Student: The target is a DUF2288 domain-containing protein from Bacteriovoracales: MSKELKDKLKEEIDQASWAMLEDHYKRGAVFLVNKVELEDVGVALATDDTQKVKLWLDNEELVKVDEPHQKEWEKTANEKNFKFLIIQPYVLIQLLN

The starting antibody Fv, with heavy (H:) and light (L:) chains each numbered sequentially, is: VH: QVQLVQSGAEVKKPGSSVKVSCEASGVNFKYEAFSWVRQAPGQGLEWMGGISIKLGAANYAQKFQGRVTITADGLTSTVYMELSRLRSEDTAVYFCARLRGYINRPYGALAIWGQGTMVTVSA VL: DIQMTQSPSSLSASVGDRVTITCRASQSVDFMLNWYQQKPGKAPSLLIFSSSLLKSGVPSRFSGSGSGTDFTLTISSLQPEDFATYYCQQYAESPATFGQGTKVEIK

This is the structural model for those sequences.
């Protein structure tokens, strides 16, 4: 059930540059996922698991992207530095290591 | 790999119906959504309708309401489009396409397209 | 229905040119705008979704921008393989209408 959804969301993950994300940042939709798996955050959002989302916000595993991030990332705006997953209206991103 | 394979070309008389199939492979059909888009010779793209498998719900452009039915068979991972009361202006290539992303409605970005099915309506 | 109007309807350009195609919605579609490329005799292919997000495998010379009612597709350096017709499509509400298309011809 949730494994099937997780597998679907994993299929939808793609890579992006900051230039591709910038308009979504301006509308306040971009959230950074630190070390938790991107698709696990996706499942929690898609299933309205407010307890997991609150935990990740509280411990900064999930962070709204803000001006310090934008200023750093625009320095390499055309490099594909992120993977992303859309759970409308949000764009979840994670740095590629 | 995800692939959409459509049924073959059809020649139909005015007043009849056509049912085009679109078989999806390489997907978990339960979470998919599909649209049907047609293109008359030398013309642009026209969205006809779509279906969300998860919701079990179809939605149609008003222009086709009452003439088009979009259905799905989960056992065969196949989506169907049936257009009734055909007329010569229905001559077109009919495409099925799979939506990108997880979405709770039968329209969105069309990431994977079938090869198209030519339907010719002539006397 | 939301009407999508593309400009220009056709254009001719040389290899290496910067090409800009615009798409205007009759009412706001927020960011819910896609761009497709179609070559003669082929199915359309998705280039850009959600206004600015490139589909995997699409060359970086393609970019999209805009929100609300006004959107652009830009090809920064036109290549011979970019000869095609380009369509925008909104998905903010049903029916998910397409623009009328822009035919790009290479001189």
């Amino acid at each position: 059930m949730s494994k099937e959804l997780k597998d679907k969301l994993k299929e939808e993950i793609d890579q992006a540059s900051w230039a591709m994300l910038e308009d979504h940042y301006k509308r306040g939709a971009v959230f950074l996922v630190n070390k938790v798996e991107l698709e696990d955050v996706g499942v929690a959002l898609a299933t309205d698991d407010t307890q997991k989302v609150k935990l990740w916000l509280d411990n900064e595993e999930l962070v709204k992207v803000d001006e310090p991030h934008q200023k750093e990332w625009e320095k390499t705006a055309n490099e594909k530095n992120f993977k992303f997953l859309i759970i409308q209206p949000y764009v979840l991103i994670q740095l590629l290591n | 790999q995800v692939q959409l394979v459509q049924s073959g070309a059809e020649v139909k008389k005015p007043g009849s119906s056509v049912k085009v199939s679109c078989e999806a492979s390489g997907v978990n059909f339960k979470y998919e959504a599909f649209s049907w888009v047609r293109q008359a010779p030398g013309q642009g793209l026209e969205w006809m309708g779509g279906i969300s498998i998860k919701l079990g719900a179809a939605n149609y452009a008003q222009k086709f309401q009452g003439r088009v039915t979009i259905t799905a068979d989960g056992l065969t991972s196949t989506v169907y489009m049936e257009l009734s009361r055909l007329r010569s202006e229905d001559t077109a290539v009919y495409f099925c396409a799979r939506l990108r992303g997880y979405i709770n409605r039968p329209y969105g970005a069309l990431a994977i397209w079938g090869q198209g099915t030519m339907v010719t309506v002539s006397a | 229905d939301i009407q999508m109007t593309q400009s220009p309807s056709s254009l001719s350009a040389s290899v290496g040119d910067r090409v800009t195609i615009t798409c205007r919605a009759s009412q706001s579609v927020d960011f819910m705008l896609n761009w497709y490329q179609q070559k003669p005799g082929k199915a359309p292919s998705l280039l850009i979704f959600s206004s600015s997000l490139l589909k995997s495998g699409v060359p970086s010379r393609f970019s999209g921008s805009g929100s609300g009612t006004d959107f652009t597709l830009t090809i920064s350096s036109l290549q011979p393989e970019d000869f095609a017709t380009y369509y925008c499509q909104q998905y903010a509400e049903s029916p998910a209408t397409f623009g009328q298309g822009t035919k790009v011809e290479i001189k």

Tutor: Every structure and outcome here comes from computer prediction, with nothing measured in a lab.

Student: H:Tyr31 lies against the target's Glu4, Leu5 and Lys8 and hydrogen-bonds to the Met1 backbone. Does aspartate in its place make the association less stable?

Tutor: Yes, the predicted association becomes far less stable. Aspartate loses those contacts and sits near Glu4, where like charges probably repel. The starting design remains the running best.

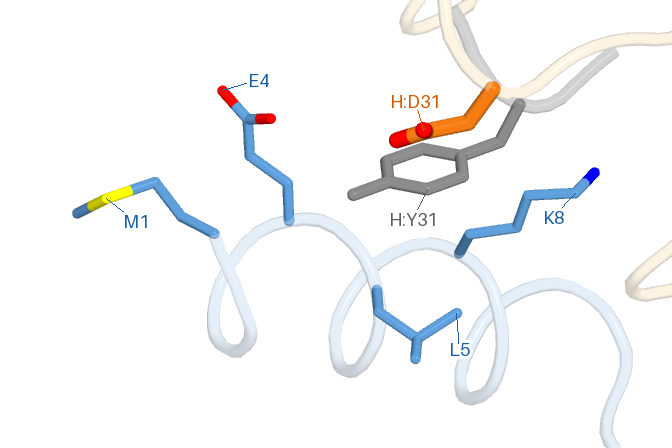
Aspartate in place of H:Tyr31 near target Met1, Glu4, Leu5 and Lys8, with the old side chain gray, the new orange and the target blue. These views use one predicted model apiece and draw its polar contacts as dashes; a bond that most other predictions lack is treated as absent in the text.

Student: L:Leu54, in CDR-L2, touches the target's Met20. With glutamine there, should we expect improvement?

Tutor: No, expect no meaningful change. Glutamine still touches Met20 and adds a hydrogen bond to target Lys80, apparently of little value. Leucine stays.

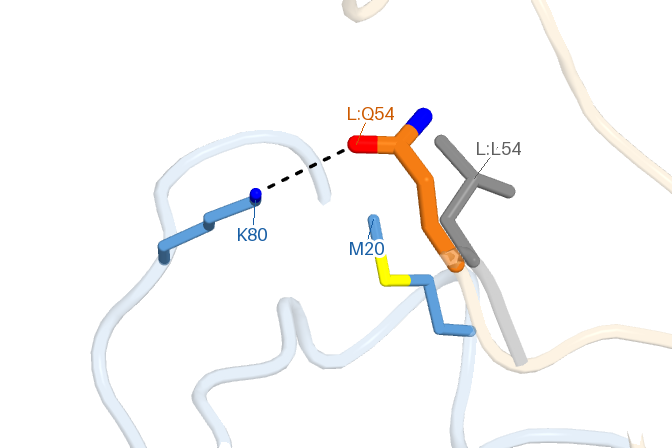
Glutamine in place of L:Leu54, with target Met20 and Lys80.

Student: H:Arg98, in CDR-H3, forms salt bridges with the target's Glu11 and Glu12, though it lies near the positive Lys8. How would tyrosine there change the interaction?

Tutor: It is predicted to weaken it greatly. Tyrosine hydrogen-bonds to Lys8, but both salt bridges vanish. Pairing with the acids probably outweighs any repulsion from the lysine, so arginine stays.

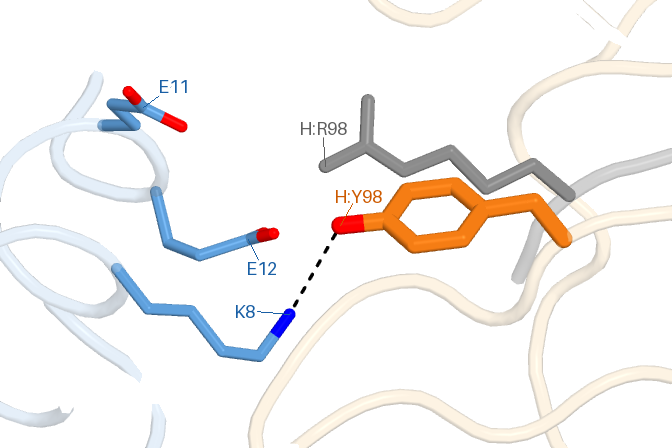
Tyrosine in place of H:Arg98, with target Lys8, Glu11 and Glu12.

Student: H:Arg100 hydrogen-bonds to the backbone of target Glu12. Is phenylalanine in its place a gain, a loss or neutral for binding?

Tutor: A predicted loss, so it is dropped. The ring rests against Glu12 but offers neither a hydrogen bond nor a positive charge. New contacts elsewhere with target Gln88 don't appear to compensate.

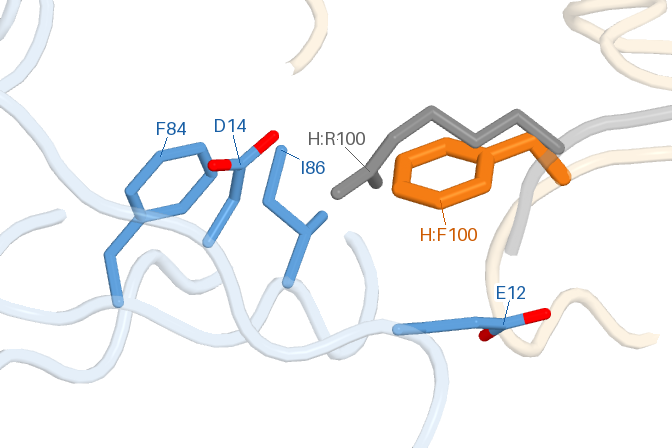
Phenylalanine in place of H:Arg100, with target Glu12, Asp14, Phe84 and Ile86.

Student: H:Gly101 bonds to target Glu12 through its own backbone. Does swapping in asparagine destabilize the complex?

Tutor: Yes, the modelled complex is less stable. Asparagine only grazes Glu12 and Ile86, while H:Arg98 loses its bridge to Glu12 and H:Tyr102 leaves target Leu9. A side chain here may disturb the loop's fit, and glycine stays.

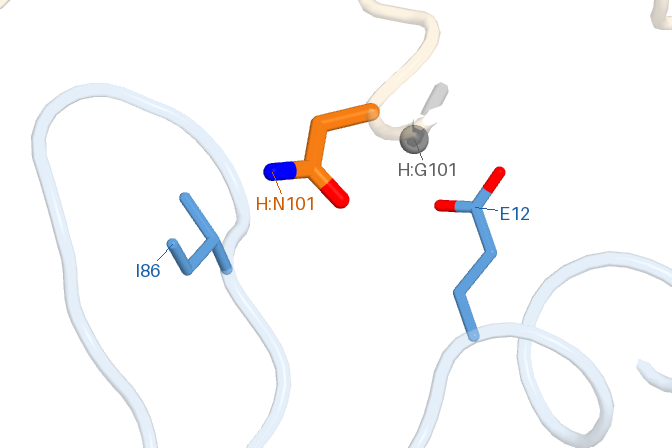
Asparagine in place of H:Gly101, with target Glu12 and Ile86.

Student: L:Ser52 hydrogen-bonds to the backbone of target Met20. If we introduce asparagine, should the binder improve?

Tutor: No, expect a decline, so serine stays. Asparagine keeps that bond and adds one to target His24, which means the contacts don't explain the result.

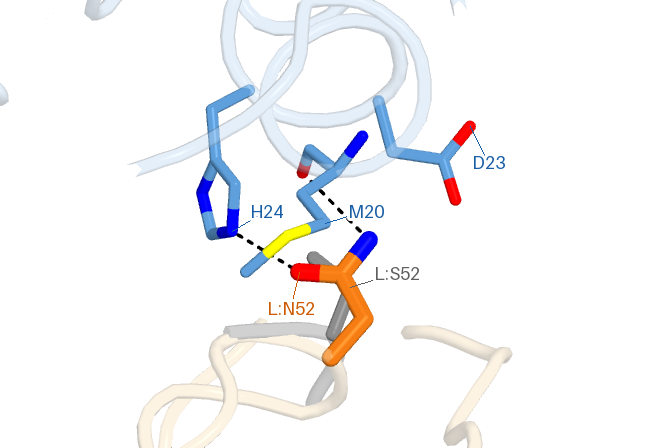
Asparagine in place of L:Ser52, with target Met20, Asp23 and His24.

Student: How would lysine in place of H:Tyr31, together with phenylalanine in place of H:Arg98, change the interaction? The old residues cover target Glu4, Leu5 and Lys8 and pair with Glu11 and Glu12, respectively.

Tutor: The prediction is a much weaker interaction, and neither swap is kept. The binder has no reliable placement, so new contacts can't be read. Losing the arginine's charge is a plausible cause, but the two effects can't be separated.

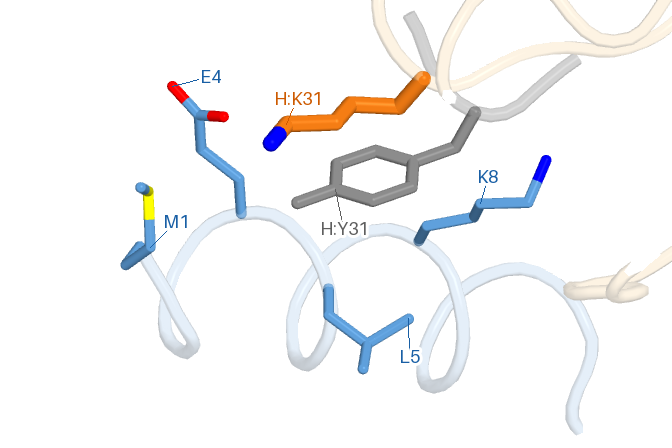
Lysine in place of H:Tyr31, one of two swaps, with target Met1, Glu4, Leu5 and Lys8.

Student: Take leucine in place of H:Tyr31, whose contacts run from target Met1 to Lys8. Gain, loss or neutral?

Tutor: A predicted gain, and this design becomes the running best. Leucine touches only Glu4 and Lys8, and H:Arg98 loses its bridge to Glu12. A compact nonpolar group may suit the hydrocarbon stems of Glu4 and Lys8, though the contacts alone don't account for the gain.

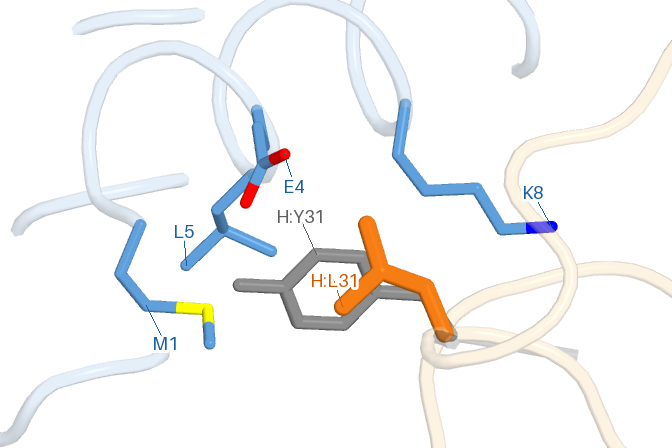
Leucine in place of H:Tyr31, with target Met1, Glu4, Leu5 and Lys8.

Student: With H:Leu31 carried forward, does glutamine in place of L:Leu54, the residue against target Met20, make the association less stable?

Tutor: No, predicted stability is about the same. Glutamine keeps the Met20 contact, this time without bonding to Lys80. Either side chain seems adequate, and the running best is unchanged.

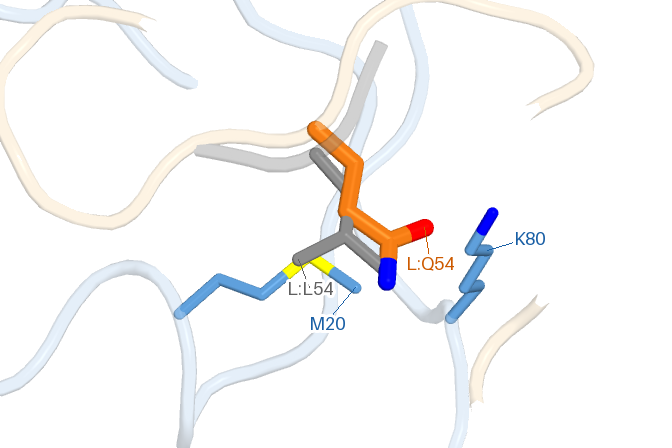
Glutamine in place of L:Leu54 in the H:Leu31 design, with target Met20 and Lys80.

Student: Should we expect improvement from tyrosine in place of L:Ser52, with its bond to the target's Met20 backbone?

Tutor: No, expect a steep decline, and the swap is dropped. The prediction settles on no dependable arrangement. Perhaps the ring is too bulky so close to the target's helix.

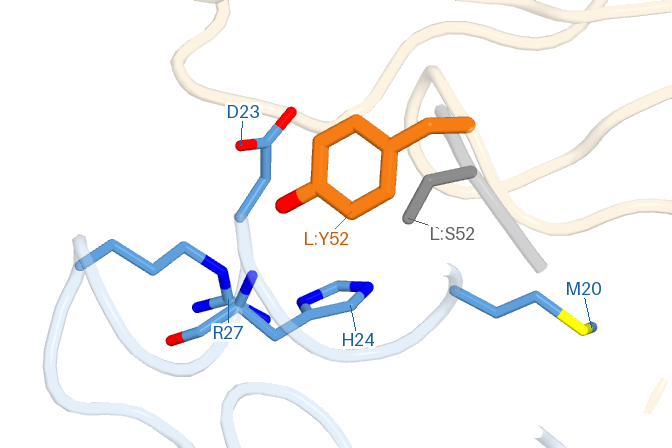
Tyrosine in place of L:Ser52, with target Met20, Asp23, His24 and Arg27.

Student: L:Phe31, in CDR-L1, sits against the target's His24, Arg27 and Gln88. What would serine there do to the interaction?

Tutor: It would weaken it, according to the prediction. Serine scarcely reaches His24 and Arg27, and L:Leu54 loses contact with Met20. This patch probably needs a broader side chain, so phenylalanine stays.

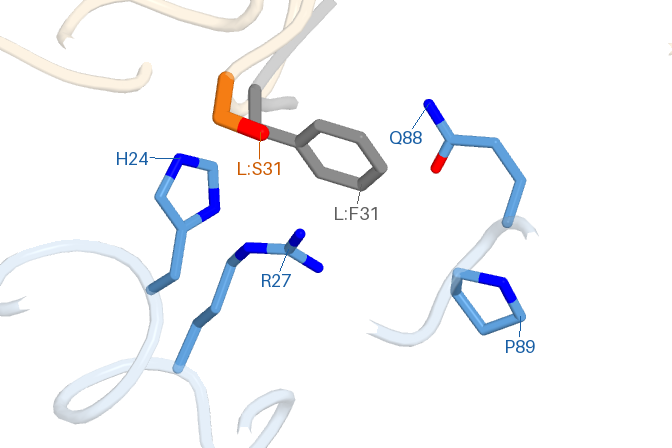
Serine in place of L:Phe31, with target His24, Arg27, Gln88 and Pro89.

Student: H:Leu31 touches target Glu4 and Lys8, and H:Arg98 pairs with Glu11. How would you label phenylalanine in place of the leucine plus tyrosine in place of the arginine?

Tutor: A large predicted loss, with neither kept. Phenylalanine reaches Met1, Glu4, Leu5 and Lys8, and tyrosine bonds to Lys8. But the Glu11 bridge goes, and H:Tyr102 leaves target Leu5, Leu9 and Ala46. The tyrosine swap was very damaging alone, so phenylalanine's share is unknown.

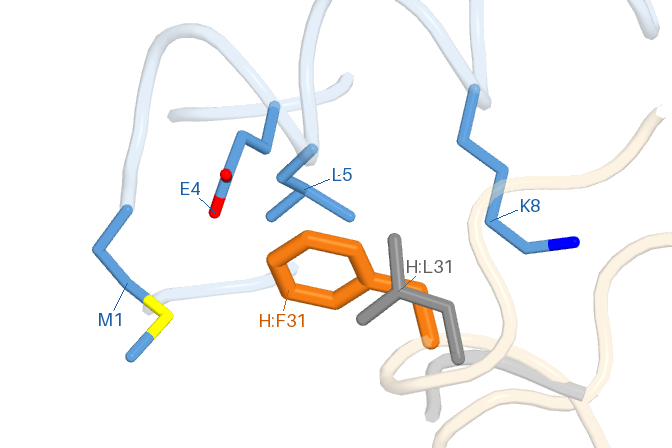
Phenylalanine in place of H:Leu31, one of two swaps, with target Met1, Glu4, Leu5 and Lys8.

Student: In the running best, H:Arg100 has both a salt bridge and a backbone bond to target Glu12, while L:Ser52 bonds to Met20. Do lysine in place of H:Arg100 and threonine in place of L:Ser52 together make the association less stable?

Tutor: No, the computed association becomes more stable, giving a new running best with both swaps. Lysine keeps the salt bridge, and threonine keeps the Met20 bond while adding one to His24. H:Gly101 also gains a backbone bond to Lys8. Both swaps preserve the old chemistry and may refine the fit, but neither can be credited alone. Asparagine reached His24 too and fared worse, so that bond isn't a sufficient explanation.

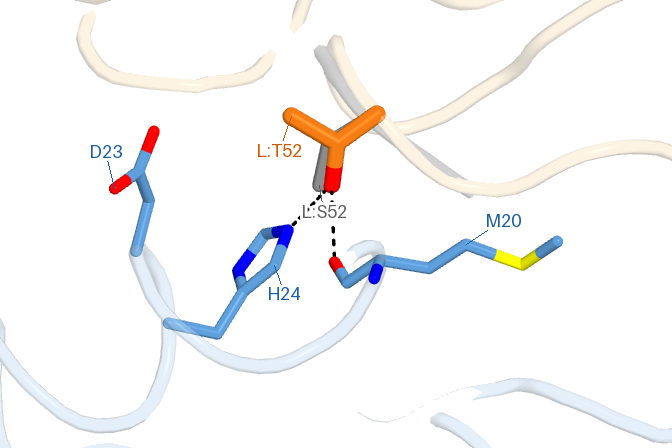
Threonine in place of L:Ser52, one of two swaps, with target Met20, Asp23 and His24.

Student: H:Arg98 still pairs with target Glu11 near Lys8. With H:Lys100 now close by, should tyrosine in place of H:Arg98 improve the binder?

Tutor: No, expect a sharp decline. Tyrosine again bonds to Lys8 at the cost of the Glu11 bridge. The positive charge at H:100 apparently can't stand in for this one, and arginine stays.

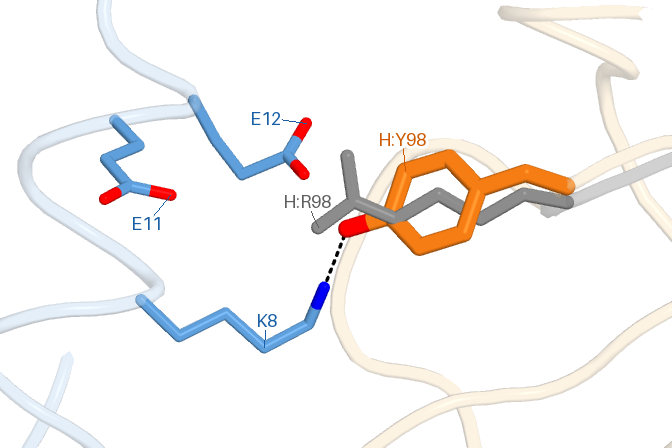
Tyrosine in place of H:Arg98 in the H:Lys100 design, with target Lys8, Glu11 and Glu12.

Student: L:Phe31 now touches the target's Asp23, His24 and Arg27. How would tyrosine in its place change the interaction?

Tutor: It is predicted to strengthen it, making this the running best. The ring stays against His24 and Arg27, gives up Asp23, and both touches and hydrogen-bonds to Gln88. The hydroxyl probably adds a polar partner while preserving the broad surface that serine lacked.

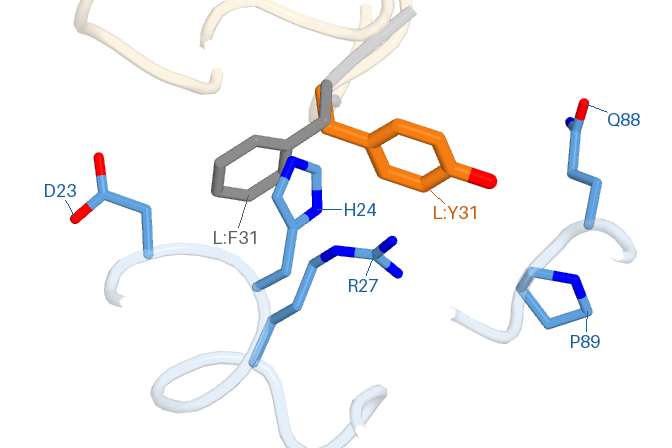
Tyrosine in place of L:Phe31, with target Asp23, His24, Arg27, Gln88 and Pro89.

Student: Which design is best overall?

Tutor: That one, carrying H:Leu31, H:Lys100, L:Tyr31 and L:Thr52. It is predicted to bind far better than the start, with a confidently modelled interface. Its sequence is: VH: QVQLVQSGAEVKKPGSSVKVSCEASGVNFKLEAFSWVRQAPGQGLEWMGGISIKLGAANYAQKFQGRVTITADGLTSTVYMELSRLRSEDTAVYFCARLKGYINRPYGALAIWGQGTMVTVSA VL: DIQMTQSPSSLSASVGDRVTITCRASQSVDYMLNWYQQKPGKAPSLLIFSSTLLKSGVPSRFSGSGSGTDFTLTISSLQPEDFATYYCQQYAESPATFGQGTKVEIK

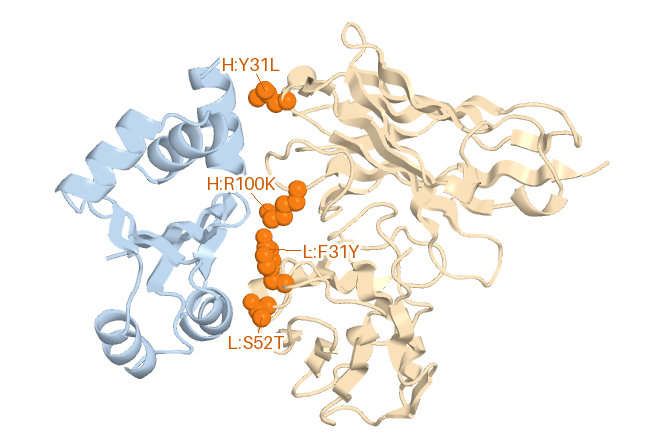
The final complex, with the target pale blue, the binder pale orange and the changed side chains as orange spheres.

Student: What does this target want from a binder?

Tutor: On the heavy chain, the predictions favor positive charges facing the target's acids: arginine at H:98 for Glu11, and lysine or arginine at H:100 for Glu12. They favor glycine at H:101 and leucine at H:31, against Glu4 and Lys8.

On the light chain, they favor an aromatic ring at L:31, preferably tyrosine, against His24, Arg27 and Gln88. L:52 suits a small hydroxyl side chain beside Met20, while L:54 accepts leucine or glutamine.

Other modelled contacts were never varied. H:Lys30 and H:Glu32 pair with target Glu4 and Lys8, H:Tyr102 covers Leu5 and Ala46, and L:Phe49 and L:Leu53 cover Phe84 and Ile86.

The predictions argue against aspartate at H:31, aromatic rings at H:98 or H:100, asparagine at H:101, serine at L:31, and asparagine or tyrosine at L:52. An extra hydrogen bond alone doesn't reliably improve a design.